The starting design is a 64-residue minibinder with three helices and a loop at its front end, set against a bacterial DUF6841 domain-containing protein. Every structure and binding outcome described here comes from a prediction model, and none has been measured.

Target sequence: MSFNLESTRKEISEWFFKTYFNHWVEVGSGKRKEGPEFILQYWGTPLYATVDNPPIAEWMMTGEEIVGFLELQHKLLKEGGYSHTHVPDKKIIVYNDNGGAIEVIWSRRAADQTELQRYVAHFEIIKIDGVWKVVGIQSRNTSIEKDEDSINKAWT

Starting design: VEPRVSITVKEARRILSGIENGESADEIIAAVLEIARDQGRDHLTADEIRDVVDLIADMYSGKR

Predicted starting complex, target first:
Amino acid sequence: MSFNLESTRKEISEWFFKTYFNHWVEVGSGKRKEGPEFILQYWGTPLYATVDNPPIAEWMMTGEEIVGFLELQHKLLKEGGYSHTHVPDKKIIVYNDNGGAIEVIWSRRAADQTELQRYVAHFEIIKIDGVWKVVGIQSRNTSIEKDEDSINKAWT
Amino acid sequence: VEPRVSITVKEARRILSGIENGESADEIIAAVLEIARDQGRDHLTADEIRDVVDLIADMYSGKR
């Protein structure tokens, strides 16, 4: 078999939850001084989004639109003193060598552990020419009940 | 109160910029309606956009 599930899962996990996650958090929190164009390494075009925070439903067809979406997200966190993200639950779905999805609960927090935002998100990911990209983002604001850490509960 | 409409990234960024610069809600709503019209989205109302403005203002202040 040419497909290796465990190798692909590990590759996705390292790319998304180490490389992408740390880059996004460090820039968003101000620990890393970098322009928002860094996001183009991770988010591809076209990118579809249906999010409720704020309520956006759009196909983003250009890098400029994608960069604007990142800037919006980071700016909305800045005034609350965004410091880090806690990940209460996560799930990696592997379709094949070149396709997957990620479901995750994001708990965006200030340095004193105050929770600024909590939401459940679905990321659609593809690999083209050896490069993983996010091509879909769908999320919902979820209840701030810390004992409900399951992704399935957060969608309800 | 959750907004009943969705917006584009361009509209959301215009709202946030307006809040940062101390524009009135009416000024922000008028600007967003103009952007929506330029995008061919003529169905939005001032009241619908006001709900989104209030949401973004709350998020920007760290209340949500």

The binder's front loop lies along the target's Pro55 to Glu58, with the binder's Ile7 making backbone hydrogen bonds there. Its first helix faces a target helix bearing Glu71, Leu72, Lys75 and Leu76. Its third helix covers the target's loop around Pro54 and reaches Glu79.

Would R13K with Y60K be a step backward for this binder?

Yes, predicted binding worsens sharply. In the binder, Arg13 of the first helix forms a salt bridge with the target's Glu71, and Tyr60 of the third rests against the target's Glu79. Lysines might seem to suit these acids, but the candidate has no reliable pose, and the blame cannot be divided. The starting design remains the current lead.

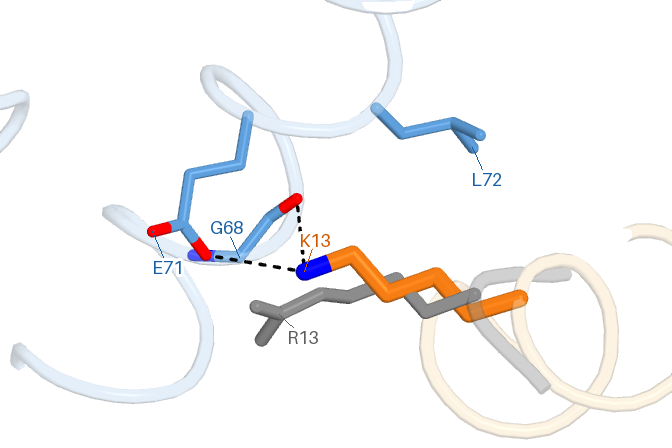
R13K beside the target's Gly68, Glu71 and Leu72, with the old side chain gray, the new one orange and target residues blue. Dashes in these pictures mark polar contacts in a single prediction; only those that persist from model to model count as bonds in the text.

Does L55Y confer improved recognition of the target?

Yes, modelled recognition improves. Leu55, in the binder's third helix, only grazes the target's loop. Tyrosine lies against the target's Pro54 and Pro55 and hydrogen-bonds to Asn53, Asn141 and the backbone of Asp52. A ring with a polar tip probably suits this mix of prolines and polar groups. This candidate becomes the current lead.

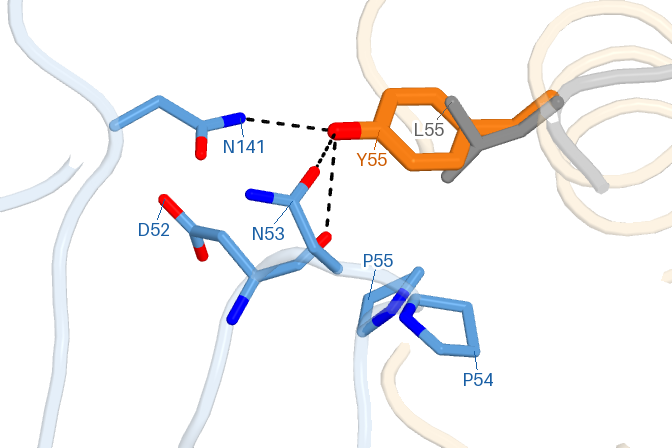
L55Y with the target's Asp52, Asn53, Pro54, Pro55 and Asn141.

Is the candidate with E2L and M59L a stronger binder than the current lead?

Yes, it is predicted to be stronger. In the binder's front loop, Glu2 has no lasting contact, whereas leucine leans on the target's Asp52. In the third helix, Leu59 keeps methionine's contacts with the target's Asn53, Pro54 and Leu76, while neighboring Tyr60 also reaches that leucine. Removing an acid near Asp52 may help, as may better packing. Both mutations carry forward, their shares unresolved.

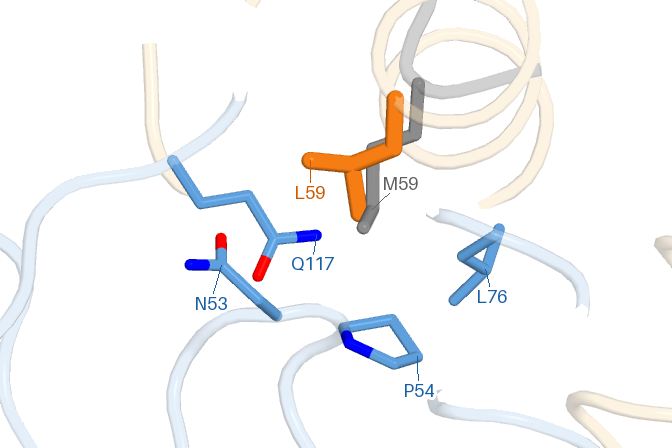
M59L with the target's Asn53, Pro54, Leu76 and Gln117.

Are S6A and N21A bad news for binding?

No, the prediction is neutral. At position 6 of the binder's loop, alanine retains serine's contacts with the target's Ile56 and Ala57 and adds Pro55, suggesting that the hydroxyl is dispensable. Position 21, in the first helix, has no regular partner either way. Neither mutation is kept.

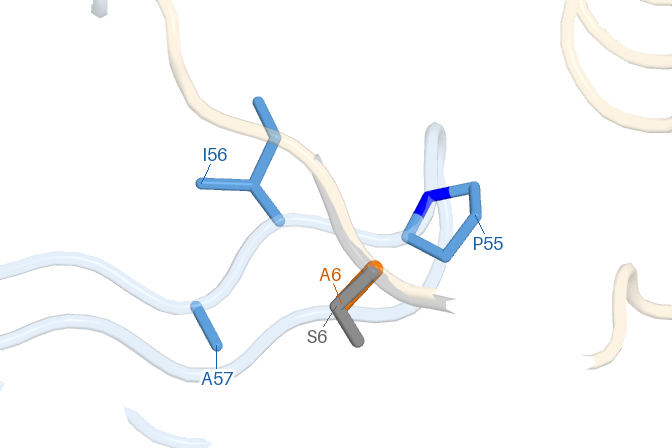
S6A with the target's Pro55, Ile56 and Ala57.

Is S6M a gain-of-affinity mutation?

No, it greatly reduces predicted affinity. The binder's Ser6 sits against the target's Ile56 and Ala57, and methionine leaves no dependable pose to inspect. Since alanine is tolerated, the likely explanation is that only a small side chain fits where loop meets strand. Serine stays.

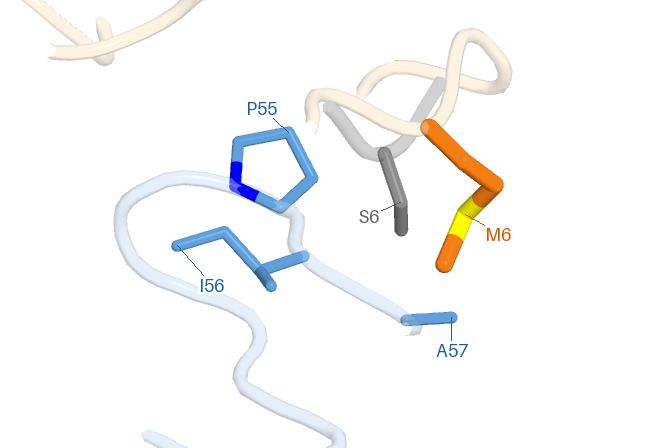
S6M with the target's Pro55, Ile56 and Ala57.

Would E20Q with I56F set this binder back?

Yes, computed binding falls a long way. In the binder's first helix, Gln20 trades a salt bridge with the target's Lys75 for hydrogen bonds to Lys75 and Glu79. In the third, Phe56 touches the target's Pro54 as isoleucine does, but the binder's Leu59 loses that proline and its Tyr55 loses the bond to Asn141. The lost charge or the bulkier ring could be responsible, and both are dropped.

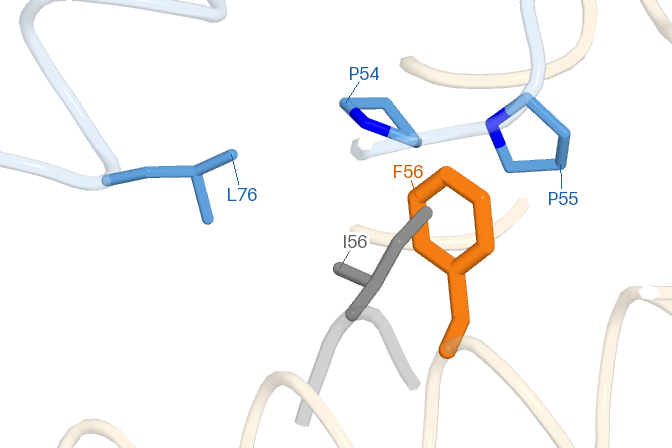
I56F with the target's Pro54, Pro55 and Leu76.

Do T8K and L16D improve recognition of the target?

No, predicted recognition worsens. Lys8, in the binder's loop, meets the target's Glu58 as threonine does, without forming a salt bridge. Asp16, in the first helix, does pair with the target's Lys75 and touches Leu72, but gives up leucine's contact with Leu76. A charge may sit poorly among these leucines, though the two mutations are not separated. The current lead stands.

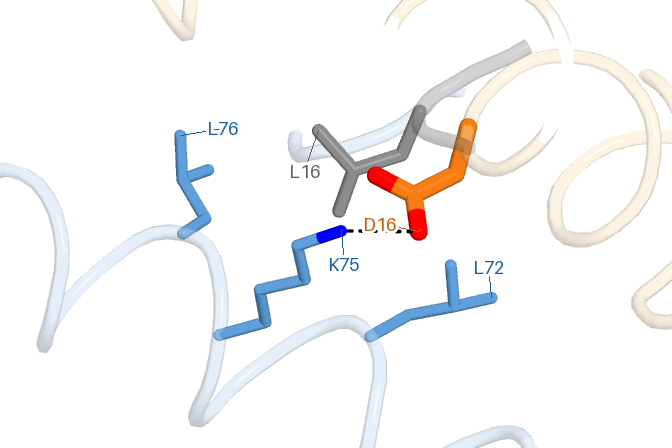
L16D with the target's Leu72, Lys75 and Leu76.

Does the candidate with R4E and I35V bind more strongly than the current lead?

Yes, it is expected to. Neither position 4 in the binder's loop nor position 35 in its second helix holds a contact with the target, before or after. The binder's Glu20 even loses its packing against the target's Lys75, though their salt bridge survives. The contacts do not explain the gain. This candidate becomes the current lead.

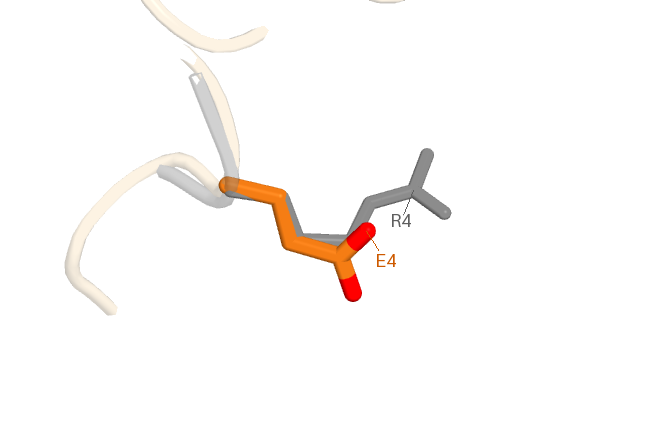
R4E, with no target residue near enough to draw.

Do E20D and R64Y spell trouble for binding?

Yes, modelled binding suffers. The binder's shorter Asp20 still pairs with the target's Lys75. At the binder's tail, Arg64 brushes the target's Asn53, Leu116 and Asn141, while tyrosine finds no steady partner. The binder's Ser6 and Leu59 lose the target's Ile56 and Leu76 respectively, despite new contacts elsewhere. A subtle shift in seating may be the cost, and neither mutation is retained.

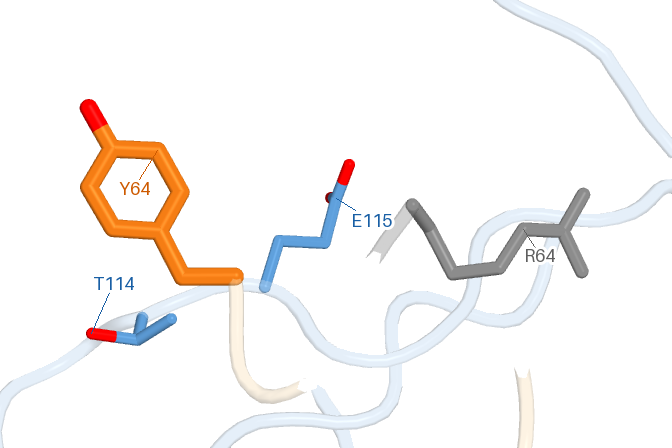
R64Y near the target's Thr114 and Glu115, with the old binder laid onto the new pose.

Do V9N and Y55W bring a gain in affinity?

No, predicted affinity drops steeply. Val9, in the binder's first helix, nestles against the target's Ile56, Gly68 and Phe69. Asparagine loses the first two, although it adds a hydrogen bond to the backbone of Glu65. The binder's Trp55 keeps several of tyrosine's contacts but loses the target's Asn141 and Pro55. Either a polar group in a greasy site or the larger ring could explain the result, and both are discarded.

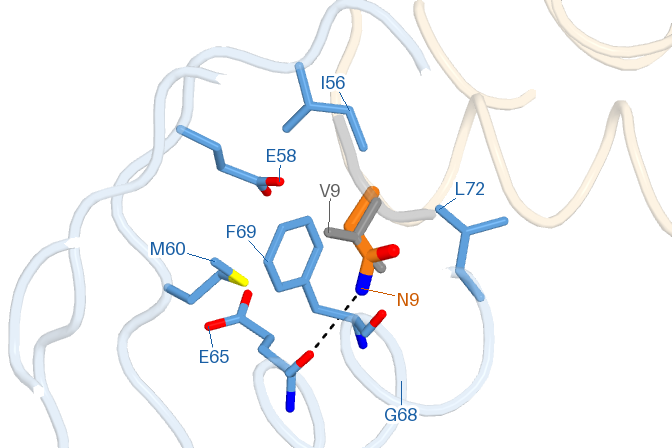
V9N with the target's Ile56, Glu58, Met60, Glu65, Gly68, Phe69 and Leu72.

Would L2D with L59F be a step backward?

Yes, a large one in the prediction. The binder's Asp2 loses leucine's contact with the target's Asp52, perhaps through charge repulsion. Its Phe59 touches the target's Asn53 and Gln117 but leaves Pro54 and Leu76, which both leucine and methionine reach. The ring may fit that space poorly, though its effect is not isolated. Both leucines stay.

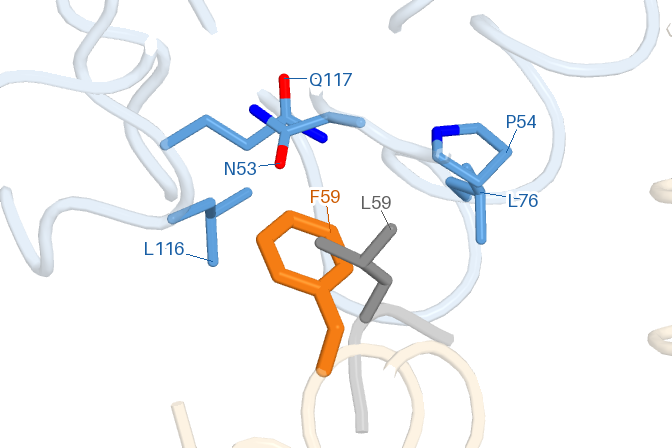
L59F with the target's Asn53, Pro54, Leu76, Leu116 and Gln117.

Does V5W give better recognition of the target?

No, computed recognition is far poorer. Valine and tryptophan alike only skim the target's Pro55 from the binder's front loop, so the extra bulk earns nothing there. The contacts do not account for the loss, though the large ring might disturb the loop's shape. Valine stays.

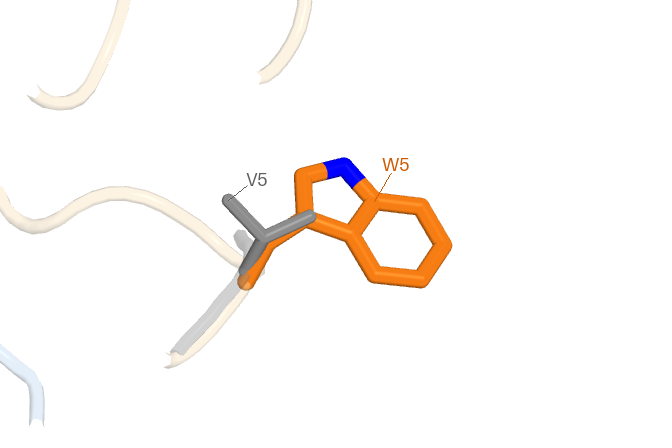
V5W, with no target residue close enough to show.

Is the E20R candidate a stronger binder than the current lead?

No, it is predicted to be weaker. The binder's Glu20 forms a salt bridge with the target's Lys75, and arginine puts a positive charge beside that lysine instead. Turning attraction into repulsion is the likely cause. Glutamate stays.

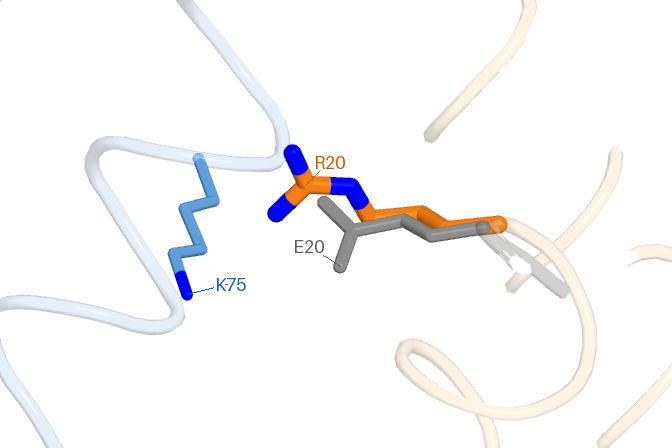
E20R with the target's Lys75.

Is L16H bad news for binding?

Yes, predicted binding suffers heavily. Histidine keeps leucine's contacts with the target's Lys75 and Leu76, adds Leu72 and hydrogen-bonds to Glu79. However, the binder's Glu20 loses its salt bridge and its Ala12 loses the target's Leu72. As with aspartate, a polar group seems a poor match for this patch, even when it finds a partner. Leucine stays.

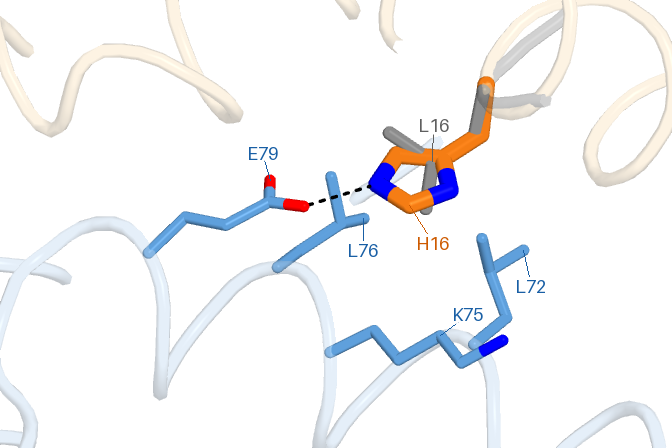
L16H with the target's Leu72, Lys75, Leu76 and Glu79.

Is Y60K on its own a gain-of-affinity mutation?

No, it lowers modelled affinity. The binder's Tyr60 lies across the target's Leu76 and Glu79. Lysine gains a salt bridge with Glu79 but abandons Leu76, suggesting that the ring's packing is worth more than the charge pair. This may explain part of the earlier loss alongside R13K. Tyrosine stays.

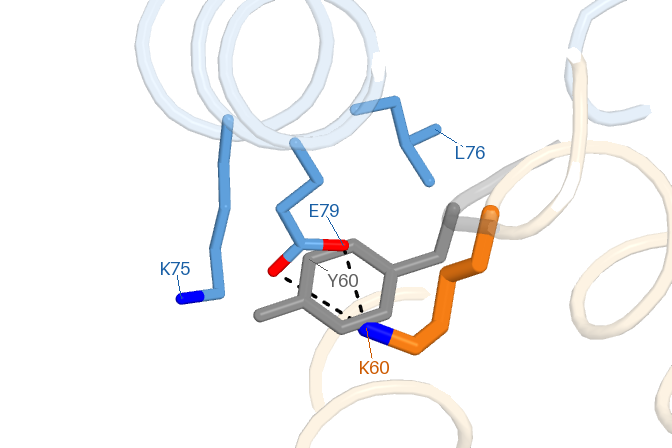
Y60K with the target's Lys75, Leu76 and Glu79.

Would I7G move this binder backward?

Yes, predicted binding worsens greatly. Glycine preserves the binder loop's backbone hydrogen bonds to the target's Pro55 and Ala57, so lost contacts are not the explanation. Isoleucine favors an extended backbone and may hold the loop ready for pairing, whereas glycine is flexible. The mutation is dropped.

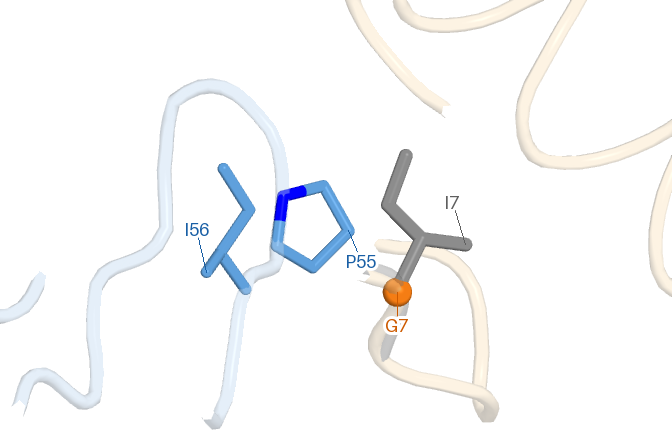
I7G with the target's Pro55 and Ile56.

Do I7M and Y55E confer improved recognition of the target?

No, modelled recognition is much worse, and no trustworthy pose emerges. Methionine removes the branching at the binder's strand-pairing position 7. Glutamate replaces the binder's Tyr55 ring with a negative charge at a site next to the target's Asp52. Either could do harm, and neither is kept.

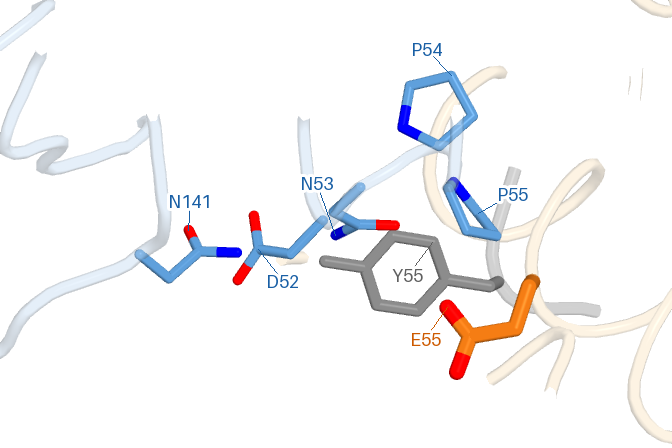
Y55E with the target's Asp52, Asn53, Pro54, Pro55 and Asn141.

The best design overall carries E2L, R4E, I35V, L55Y and M59L. It is predicted to bind far better than the start, with a confidently modelled interface.

Final design: VLPEVSITVKEARRILSGIENGESADEIIAAVLEVARDQGRDHLTADEIRDVVDYIADLYSGKR

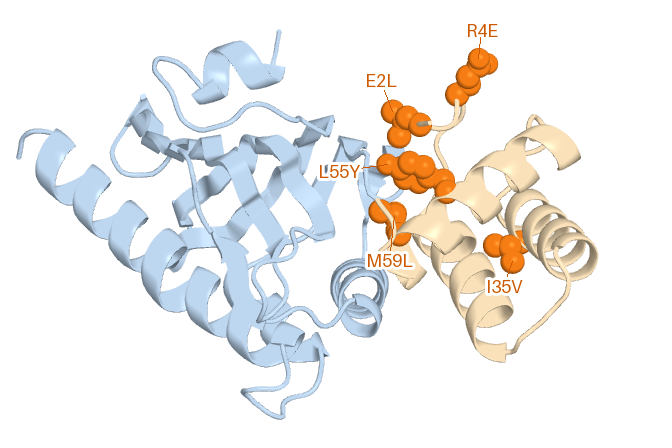
The final complex, with the target pale blue, the binder pale orange and side chains that differ from the start as orange spheres.

What does this target want from a binder?

The predictions favor a front loop paired with the target's Pro55 and Ala57, with a small side chain at binder position 6 and isoleucine at 7. In the first helix they favor nonpolar Val9 and Leu16, with Arg13 and Glu20 meeting the target's Glu71 and Lys75. In the third they favor Tyr55 for its packing and hydrogen bonds, aliphatic Ile56 and Leu59 over the target's Pro54, and Tyr60 over the target's Leu76. Support for binder positions 9, 13, 56 and 59, and for Leu2, rests on paired mutations and is less certain.

The predictions argue against bulk at binder positions 5 and 6, glycine at 7, polar groups at 16 and positive charge at 20. On this surface, a new hydrogen bond or salt bridge is not expected to make up for disrupted nonpolar packing.